# Fitting a minibinder to a Lactobacillaceae acetyltransferase

An isoleucine juts from a helix of this Lactobacillaceae acetyltransferase, a greasy knob near a run of acidic side chains. Beside it lies a second helical stretch with a proline, alanines and a leucine. The starting design, a 74-residue minibinder, reached across both. All structures and outcomes described here were computed, and none was measured in an experiment.

Target sequence: MTFTYEPGLITYVIDGEVMAKIVFPANEDGTVWDITHTVVHSSLRGQGIANALLEEVVQLAIEADVKLKPTCVFAEKIFARTPAYQALQVTE

Starting binder: NLIERLRQGLFSRETLRRFARLFYERMREQGYEFSPEFEAFVASEGEYSAAEDERYRDAFVSELSLMDERAAAQ

Predicted structure:
Amino acid sequence: MTFTYEPGLITYVIDGEVMAKIVFPANEDGTVWDITHTVVHSSLRGQGIANALLEEVVQLAIEADVKLKPTCVFAEKIFARTPAYQALQVTE
Amino acid sequence: NLIERLRQGLFSRETLRRFARLFYERMREQGYEFSPEFEAFVASEGEYSAAEDERYRDAFVSELSLMDERAAAQ
């Protein structure tokens, strides 16, 4: 599975069509990434692509020493049951 | 998956230690207790041997696996 990476965005593209994406813009000082959107094309449901995208964001955050805010419903659900991801969750 | 990436050594030793410290602090605040080897990793400073690296990595993987199981039980 091959992803395309840009600041605040990871996409899965097939034949020029965006089939899945995860959006995580940084705050002003770059210390927190806000995971605002996780989208998977209906034809790809059930293949774990949303989970794979989220895990890529988590890996990048670990490497970059950045905290995560799981704002979108999918991210919130997964963080709630995944202690390893919670270690990176911004606390307020 | 993240545990598999840990086993494969995809993180540098310093990145892994920083992540272990974040995990330790978050879970400790929730009242979880940890193995002595994992606590030694969290407390470690500077360079460490290949044998220590293997033990520390194994201890962290064990803690993550156990915590995932506990989270699923709640």

Each design added mutations to the best binder so far, the running best, and was compared with it.

## The helix around target Ile62

R5Y left predicted binding about the same. The binder's Arg5 had formed a salt bridge with target Glu56 and a hydrogen bond to Gln59. Tyrosine still lay against Gln59 but hydrogen-bonded to target Glu63 instead, perhaps a fair exchange. The starting design remained the running best.

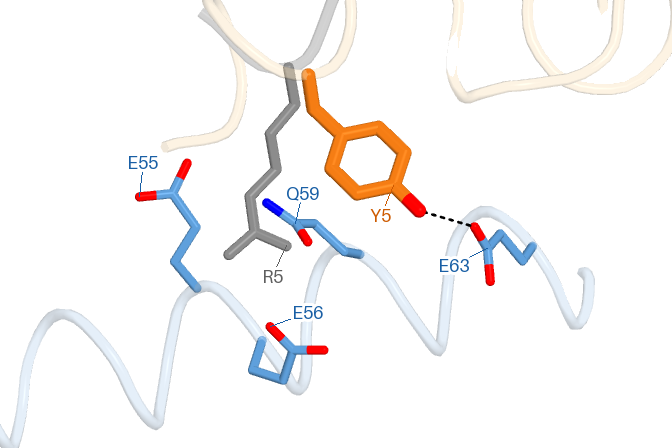
R5Y near target Glu55, Glu56, Gln59 and Glu63, with the old side chain gray, the new one orange and target residues blue. Here and below, any dashes link polar atoms that lie close in one sampled model; some don't hold up in repeat predictions, and the text doesn't count them.

R18Y was predicted to diminish binding sharply. Arg18, on the binder's second helix, had paired with target Asp65 and donated a hydrogen bond to the backbone of Ile62. The variant could not be placed reliably on the target. Tyrosine lacks the positive charge that suits an aspartate, a likely reason.

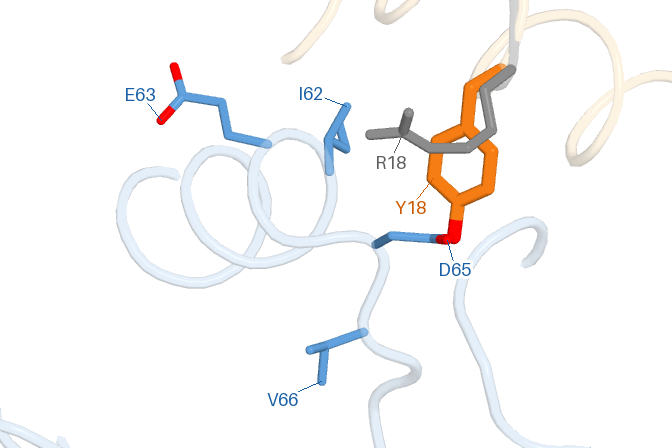
R18Y overlaid on the earlier pose, near target Ile62, Glu63 and Asp65.

N1T+E14A+D68L made a poorer predicted binder. Threonine kept the first residue's backbone hydrogen bond to target Glu55, position 14 had no lasting contact either way, and Leu68 gave up a faint brush with target Thr82 and Pro83. Binder Leu2 also slipped off Ile62, and Phe19 off Leu88. That looser hydrophobic packing may matter, but no single mutation can be blamed.

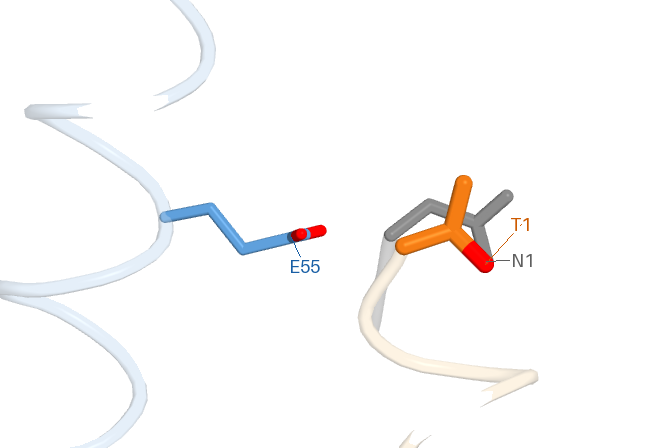
N1T beside target Glu55.

## The nonpolar patch and its borders

With F11V+F23I+D68E, predicted affinity hardly moved. Valine lost the hold that binder Phe11 had on target Gln59, Ile62 and Glu63. Phe23 had covered target Pro83, Ala84 and Ala87, whereas isoleucine reached only Ala84, and position 68 stayed marginal. Possibly in compensation, binder Thr15 picked up a hydrogen bond to Glu63 and Phe19 met Ala84. The mutations were not kept.

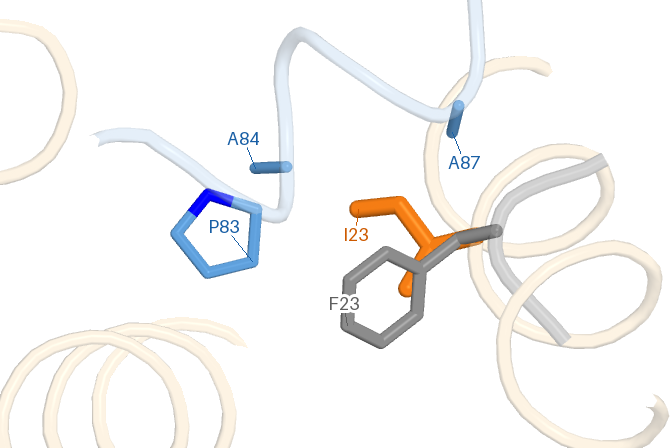
F23I beside target Pro83, Ala84 and Ala87.

The predicted effect of F19L was strongly negative. Phe19, on the binder's second helix, had bridged target Ile62 and Leu88, and with leucine there was no convincing model of the complex. Leucine is also hydrophobic, so the position seems to need the reach or flat face of a ring.

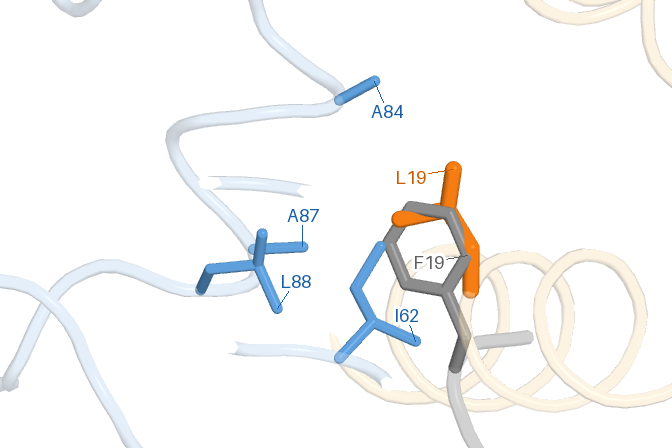
F19L among target Ile62, Ala84, Ala87 and Leu88.

F11Y weakened predicted binding. In this binder loop, tyrosine rested against target Gln59, Ile62 and Glu63 just as phenylalanine had, and binder Gln30 even gained a hydrogen bond to target Gln86. The contacts do not explain the decline.

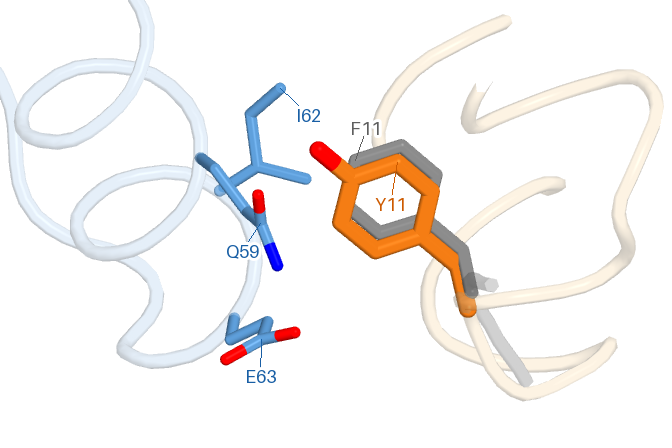
F11Y against target Gln59, Ile62 and Glu63.

For L2V+R18W+M67L, predicted affinity decreased steeply, and the binder's placement became uncertain. Binder Leu2 had touched target Ile62 and Tyr85, Met67 had touched Pro83, and Arg18 had held Asp65. Losing that salt bridge is a plausible cause given R18Y, though the other mutations may have contributed.

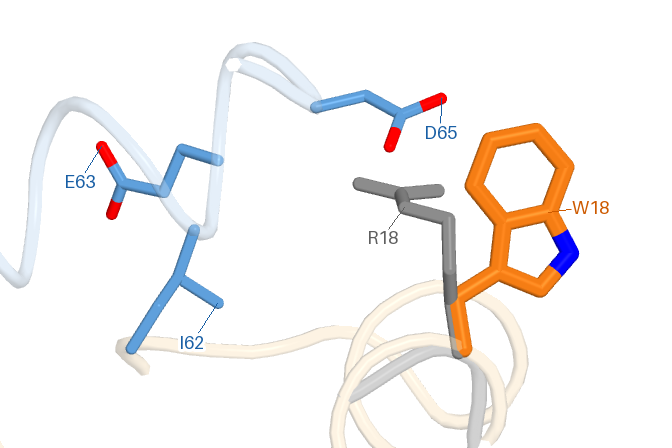
R18W overlaid on the earlier pose, near target Ile62, Glu63 and Asp65.

F23H gave a far poorer predicted binder, with no dependable docking arrangement. The surface beneath binder Phe23, made of target Pro83, Ala84 and Ala87, offers a polar ring no side-chain partners. Since isoleucine had been tolerated in combination, histidine's polarity looks more troublesome than its smaller size.

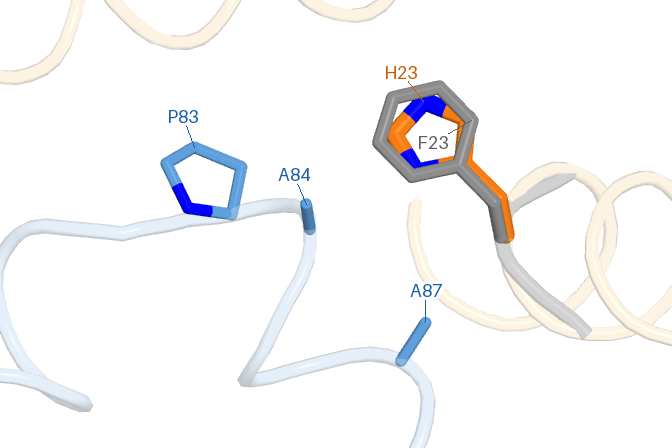
F23H overlaid on the earlier pose, near target Pro83, Ala84 and Ala87.

## The rim, from target Glu55 to Gln86

L2V+R5K+L22M had a large negative effect on predicted binding. Lysine reproduced Arg5's bonds to target Glu56 and Gln59. Valine stayed on Ile62 but traded Tyr85 for packing against Glu55, while position 22 moved from target Lys67 to Leu88. These modest shifts do not readily account for so large a drop, although L2V had now appeared in two poor combinations.

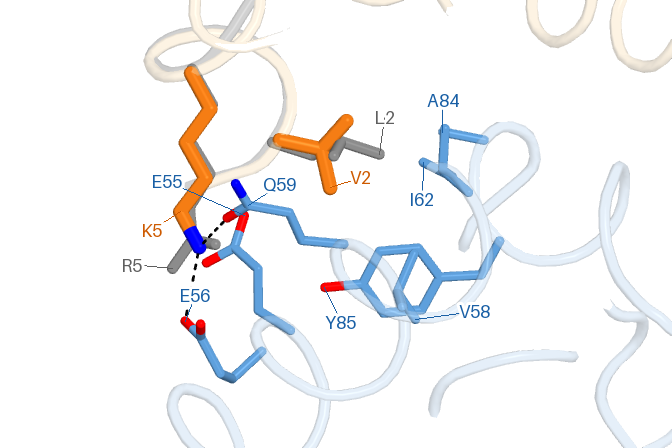
L2V and R5K near target Glu55, Glu56, Gln59, Ile62 and Tyr85.

Predicted affinity decreased with R26Q+E63S+D68N. Glutamine lay against target Gln86 and Ala87 as binder Arg26 had, the binder's position 63 remained clear of the target, and Asn68 only grazed Pro83. With so little change in contacts, the cause is unclear.

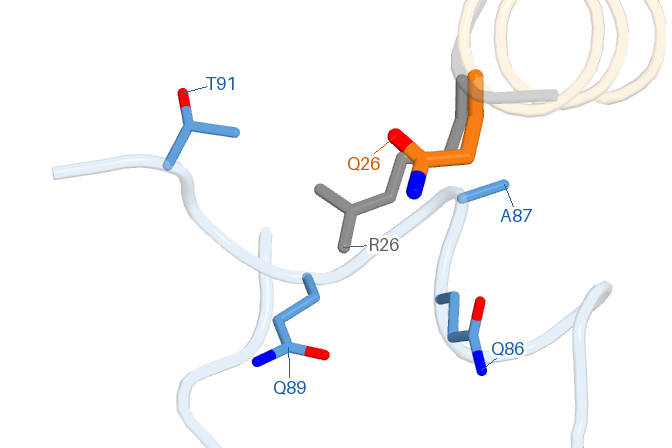
R26Q near target Gln86, Ala87, Gln89 and Thr91.

## Around target Ala84 and Pro83

F19Y was predicted to boost binding. Tyrosine preserved the ring's contacts with target Ile62 and Leu88 and added a hydrogen bond to the backbone of Ala84. Even a patch of nonpolar side chains has polar backbone atoms, and the hydroxyl appears to exploit one without sacrificing any packing. This design became the running best.

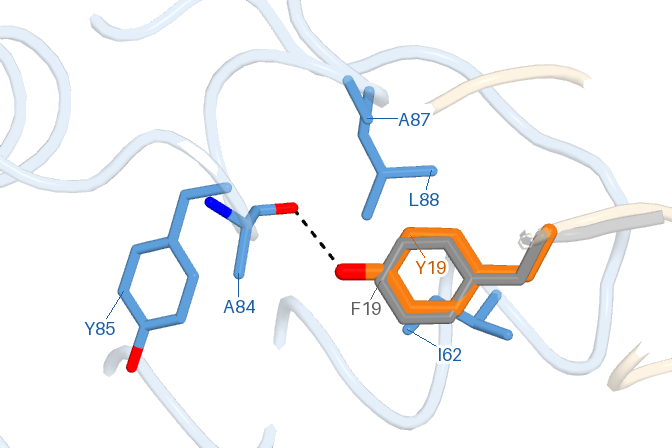
F19Y among target Ile62, Ala84, Tyr85, Ala87 and Leu88.

L22G+D68T+A71Q increased predicted affinity. Gln71, on the binder's fourth helix, kept alanine's contact with target Pro83 and reached far enough to hydrogen-bond to Gln86. Gly22 gave up target Lys67 and only skimmed Ala87, while Thr68 remained at the fringe of Pro83.

Other binder residues shifted too: Tyr19 met Ala87 and Leu10 met Gln59, while Leu2 left Tyr85 and Phe23 left Ala84. The new hydrogen bond is an appealing explanation, but nothing isolated it. All three mutations joined F19Y in the running best.

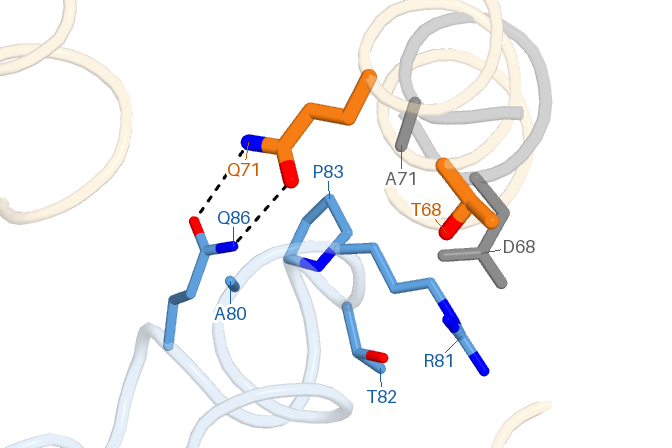
A71Q and D68T near target Arg81, Thr82, Pro83 and Gln86.

## The edge at target Gln86 and Gln89

With T15A+R26V+L66R, predicted binding was much weaker. By this stage binder Arg26 was hydrogen-bonding to the backbone of target Gln86 and Gln89, which a valine side chain cannot do, and Val26 touched only Ala87. Ala15 kept contact with Ile62, and position 66 stayed out of the interface. New hydrogen bonds to target Glu63 apparently could not compensate, with R26V the likeliest, though unproven, cause.

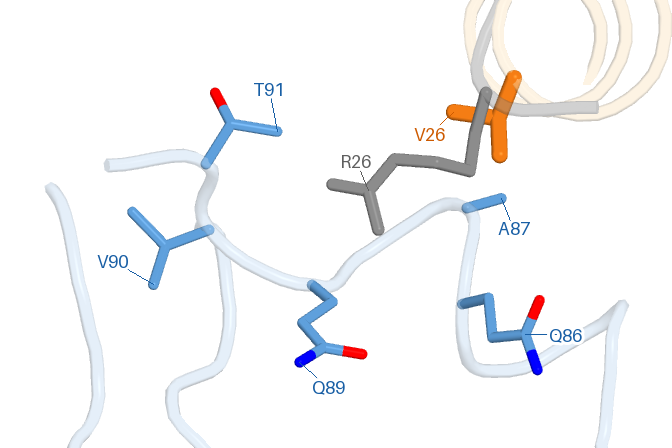
R26V near target Gln86, Ala87, Gln89 and Val90.

M27H was predicted to diminish binding greatly. Binder Met27 had spanned target Pro83 and Gln86, but histidine retained only Gln86. The hydrogen bonds from binder Gln30 to Gln86 and from Arg18 to Ile62 also disappeared. A flexible, nonpolar chain probably fits against the proline better than a rigid, polar ring.

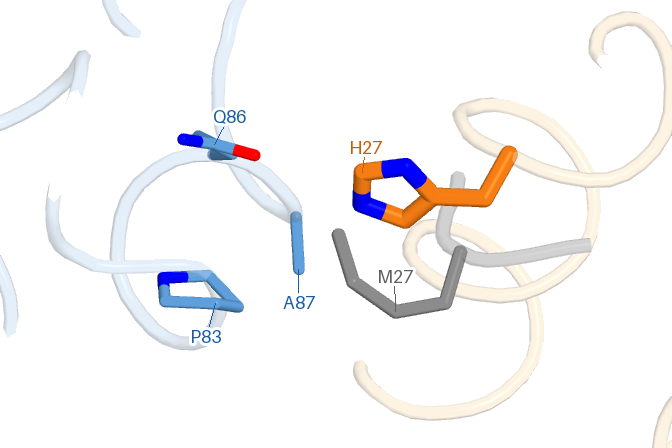
M27H beside target Pro83, Gln86 and Ala87.

Y19F+R26V+E47R lowered predicted affinity substantially. Phenylalanine still nestled among target Ile62, Ala84, Ala87 and Leu88, but lacked the hydroxyl that bonded to Ala84. Valine again forfeited Arg26's bonds to the target backbone, and loop position 47 made no lasting contact. Plentiful packing seemingly did not replace the lost hydrogen bonds, although the mutations' shares cannot be separated.

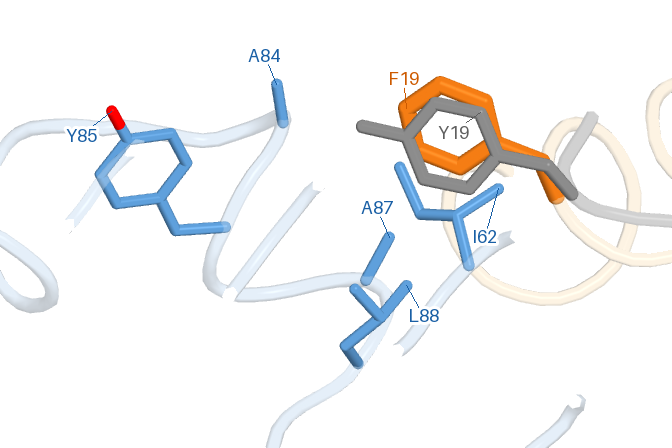
Y19F among target Ile62, Ala84, Tyr85, Ala87 and Leu88.

## The central face and an outlying loop

R18L+F23L+L64N yielded a much poorer predicted binder, whose position on the target was unresolved. Leu18 could not supply the charge that paired with target Asp65, Leu23 replaced the ring over Pro83 and Ala87, and Asn64 put a polar group where leucine had met Ala84. Any of these could have hurt.

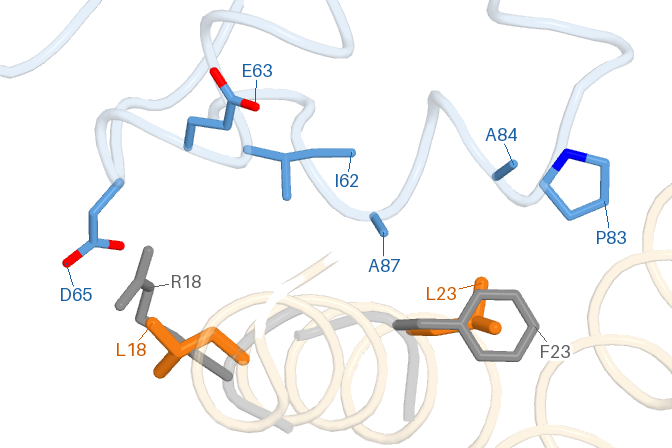
R18L and F23L overlaid on the earlier pose, near target Ile62, Asp65, Pro83 and Ala87.

S49T made no appreciable difference to predicted binding. Neither serine nor threonine in this binder loop engaged the target, so an extra methyl group presumably had little to alter. The running best kept its serine.

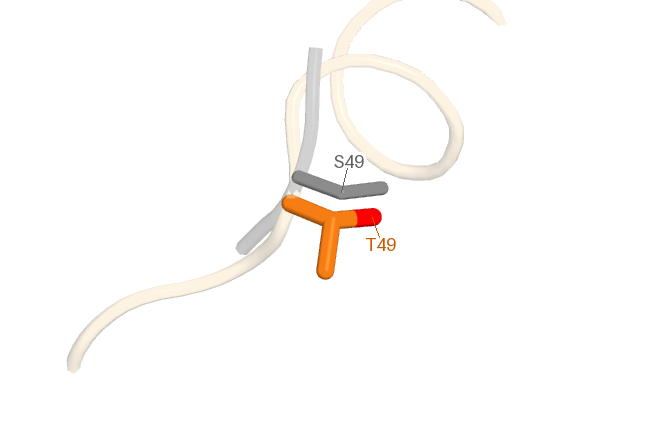
S49T, with no target residue close enough to be drawn.

For Y19L, the predicted effect was heavily negative. Binder Tyr19 had contacted target Ile62, Ala87 and Leu88 while bonding to the Ala84 backbone. As with F19L, leucine left no trustworthy model of the complex, again suggesting a need for the ring.

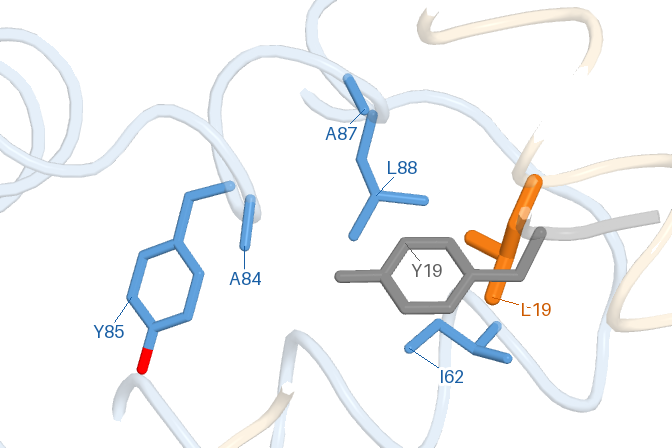
Y19L among target Ile62, Ala84, Tyr85, Ala87 and Leu88.

Y19V also made predicted binding far weaker. Valine touched only target Ile62, losing Ala87, Leu88 and the hydrogen bond to Ala84. Binder Thr15 came away from Ile62 and Arg26 from Ala87. A short side chain seems unable to link the two halves of the site.

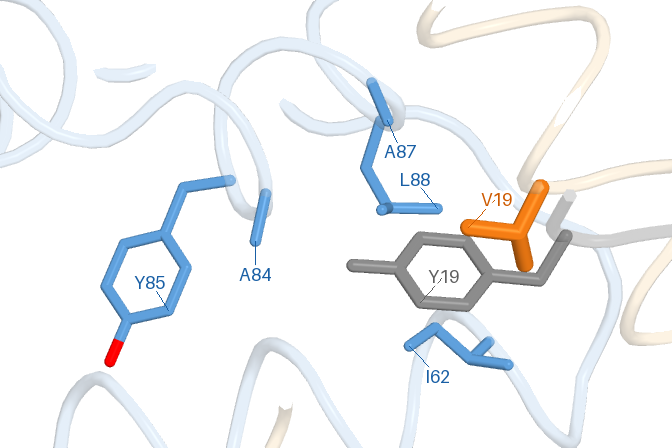
Y19V among target Ile62, Ala84, Tyr85, Ala87 and Leu88.

## What this target wants from a binder

The best design overall carried F19Y+L22G+D68T+A71Q. It was a far better predicted binder than the start, and its interface was modelled with confidence.

Final binder: NLIERLRQGLFSRETLRRYARGFYERMREQGYEFSPEFEAFVASEGEYSAAEDERYRDAFVSELSLMTERQAAQ

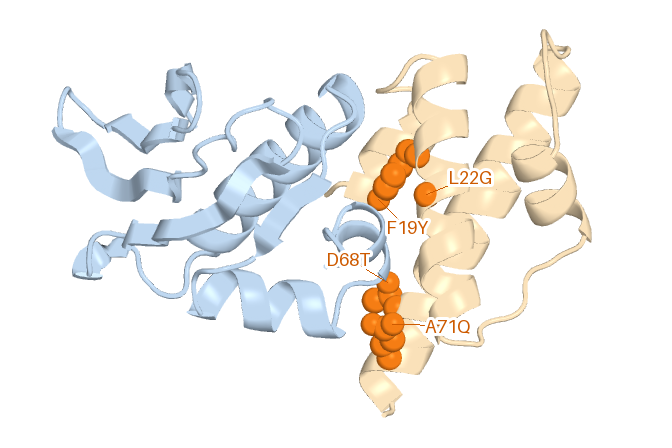
The final complex, with the target pale blue, the binder pale orange and side chains that differ from the start as orange spheres.

The predictions favor an aromatic ring at binder position 19, spanning target Ile62 and Leu88, ideally a tyrosine that also bonds to the Ala84 backbone. Next to it they favor Arg18, whose charge complements target Asp65. Over target Pro83 and its neighboring alanines they prefer nonpolar side chains, such as binder Phe23 and Met27.

At the rim, the favored residues are long and polar: binder Arg26 reaching the backbone of target Gln86 and Gln89, and Gln71 bonding to Gln86. That evidence, like the case for keeping Leu2 against Ile62, comes only from combined mutations. Binder positions 5 and 49 look more forgiving.

The predictions argue against leucine or valine at binder position 19, uncharged replacements for Arg18, histidine at 23 or 27, and tyrosine at 11. Hydrophobicity alone seems insufficient here: the favored binder covers the nonpolar patch with side chains of enough reach and makes hydrogen bonds to the target backbone around it.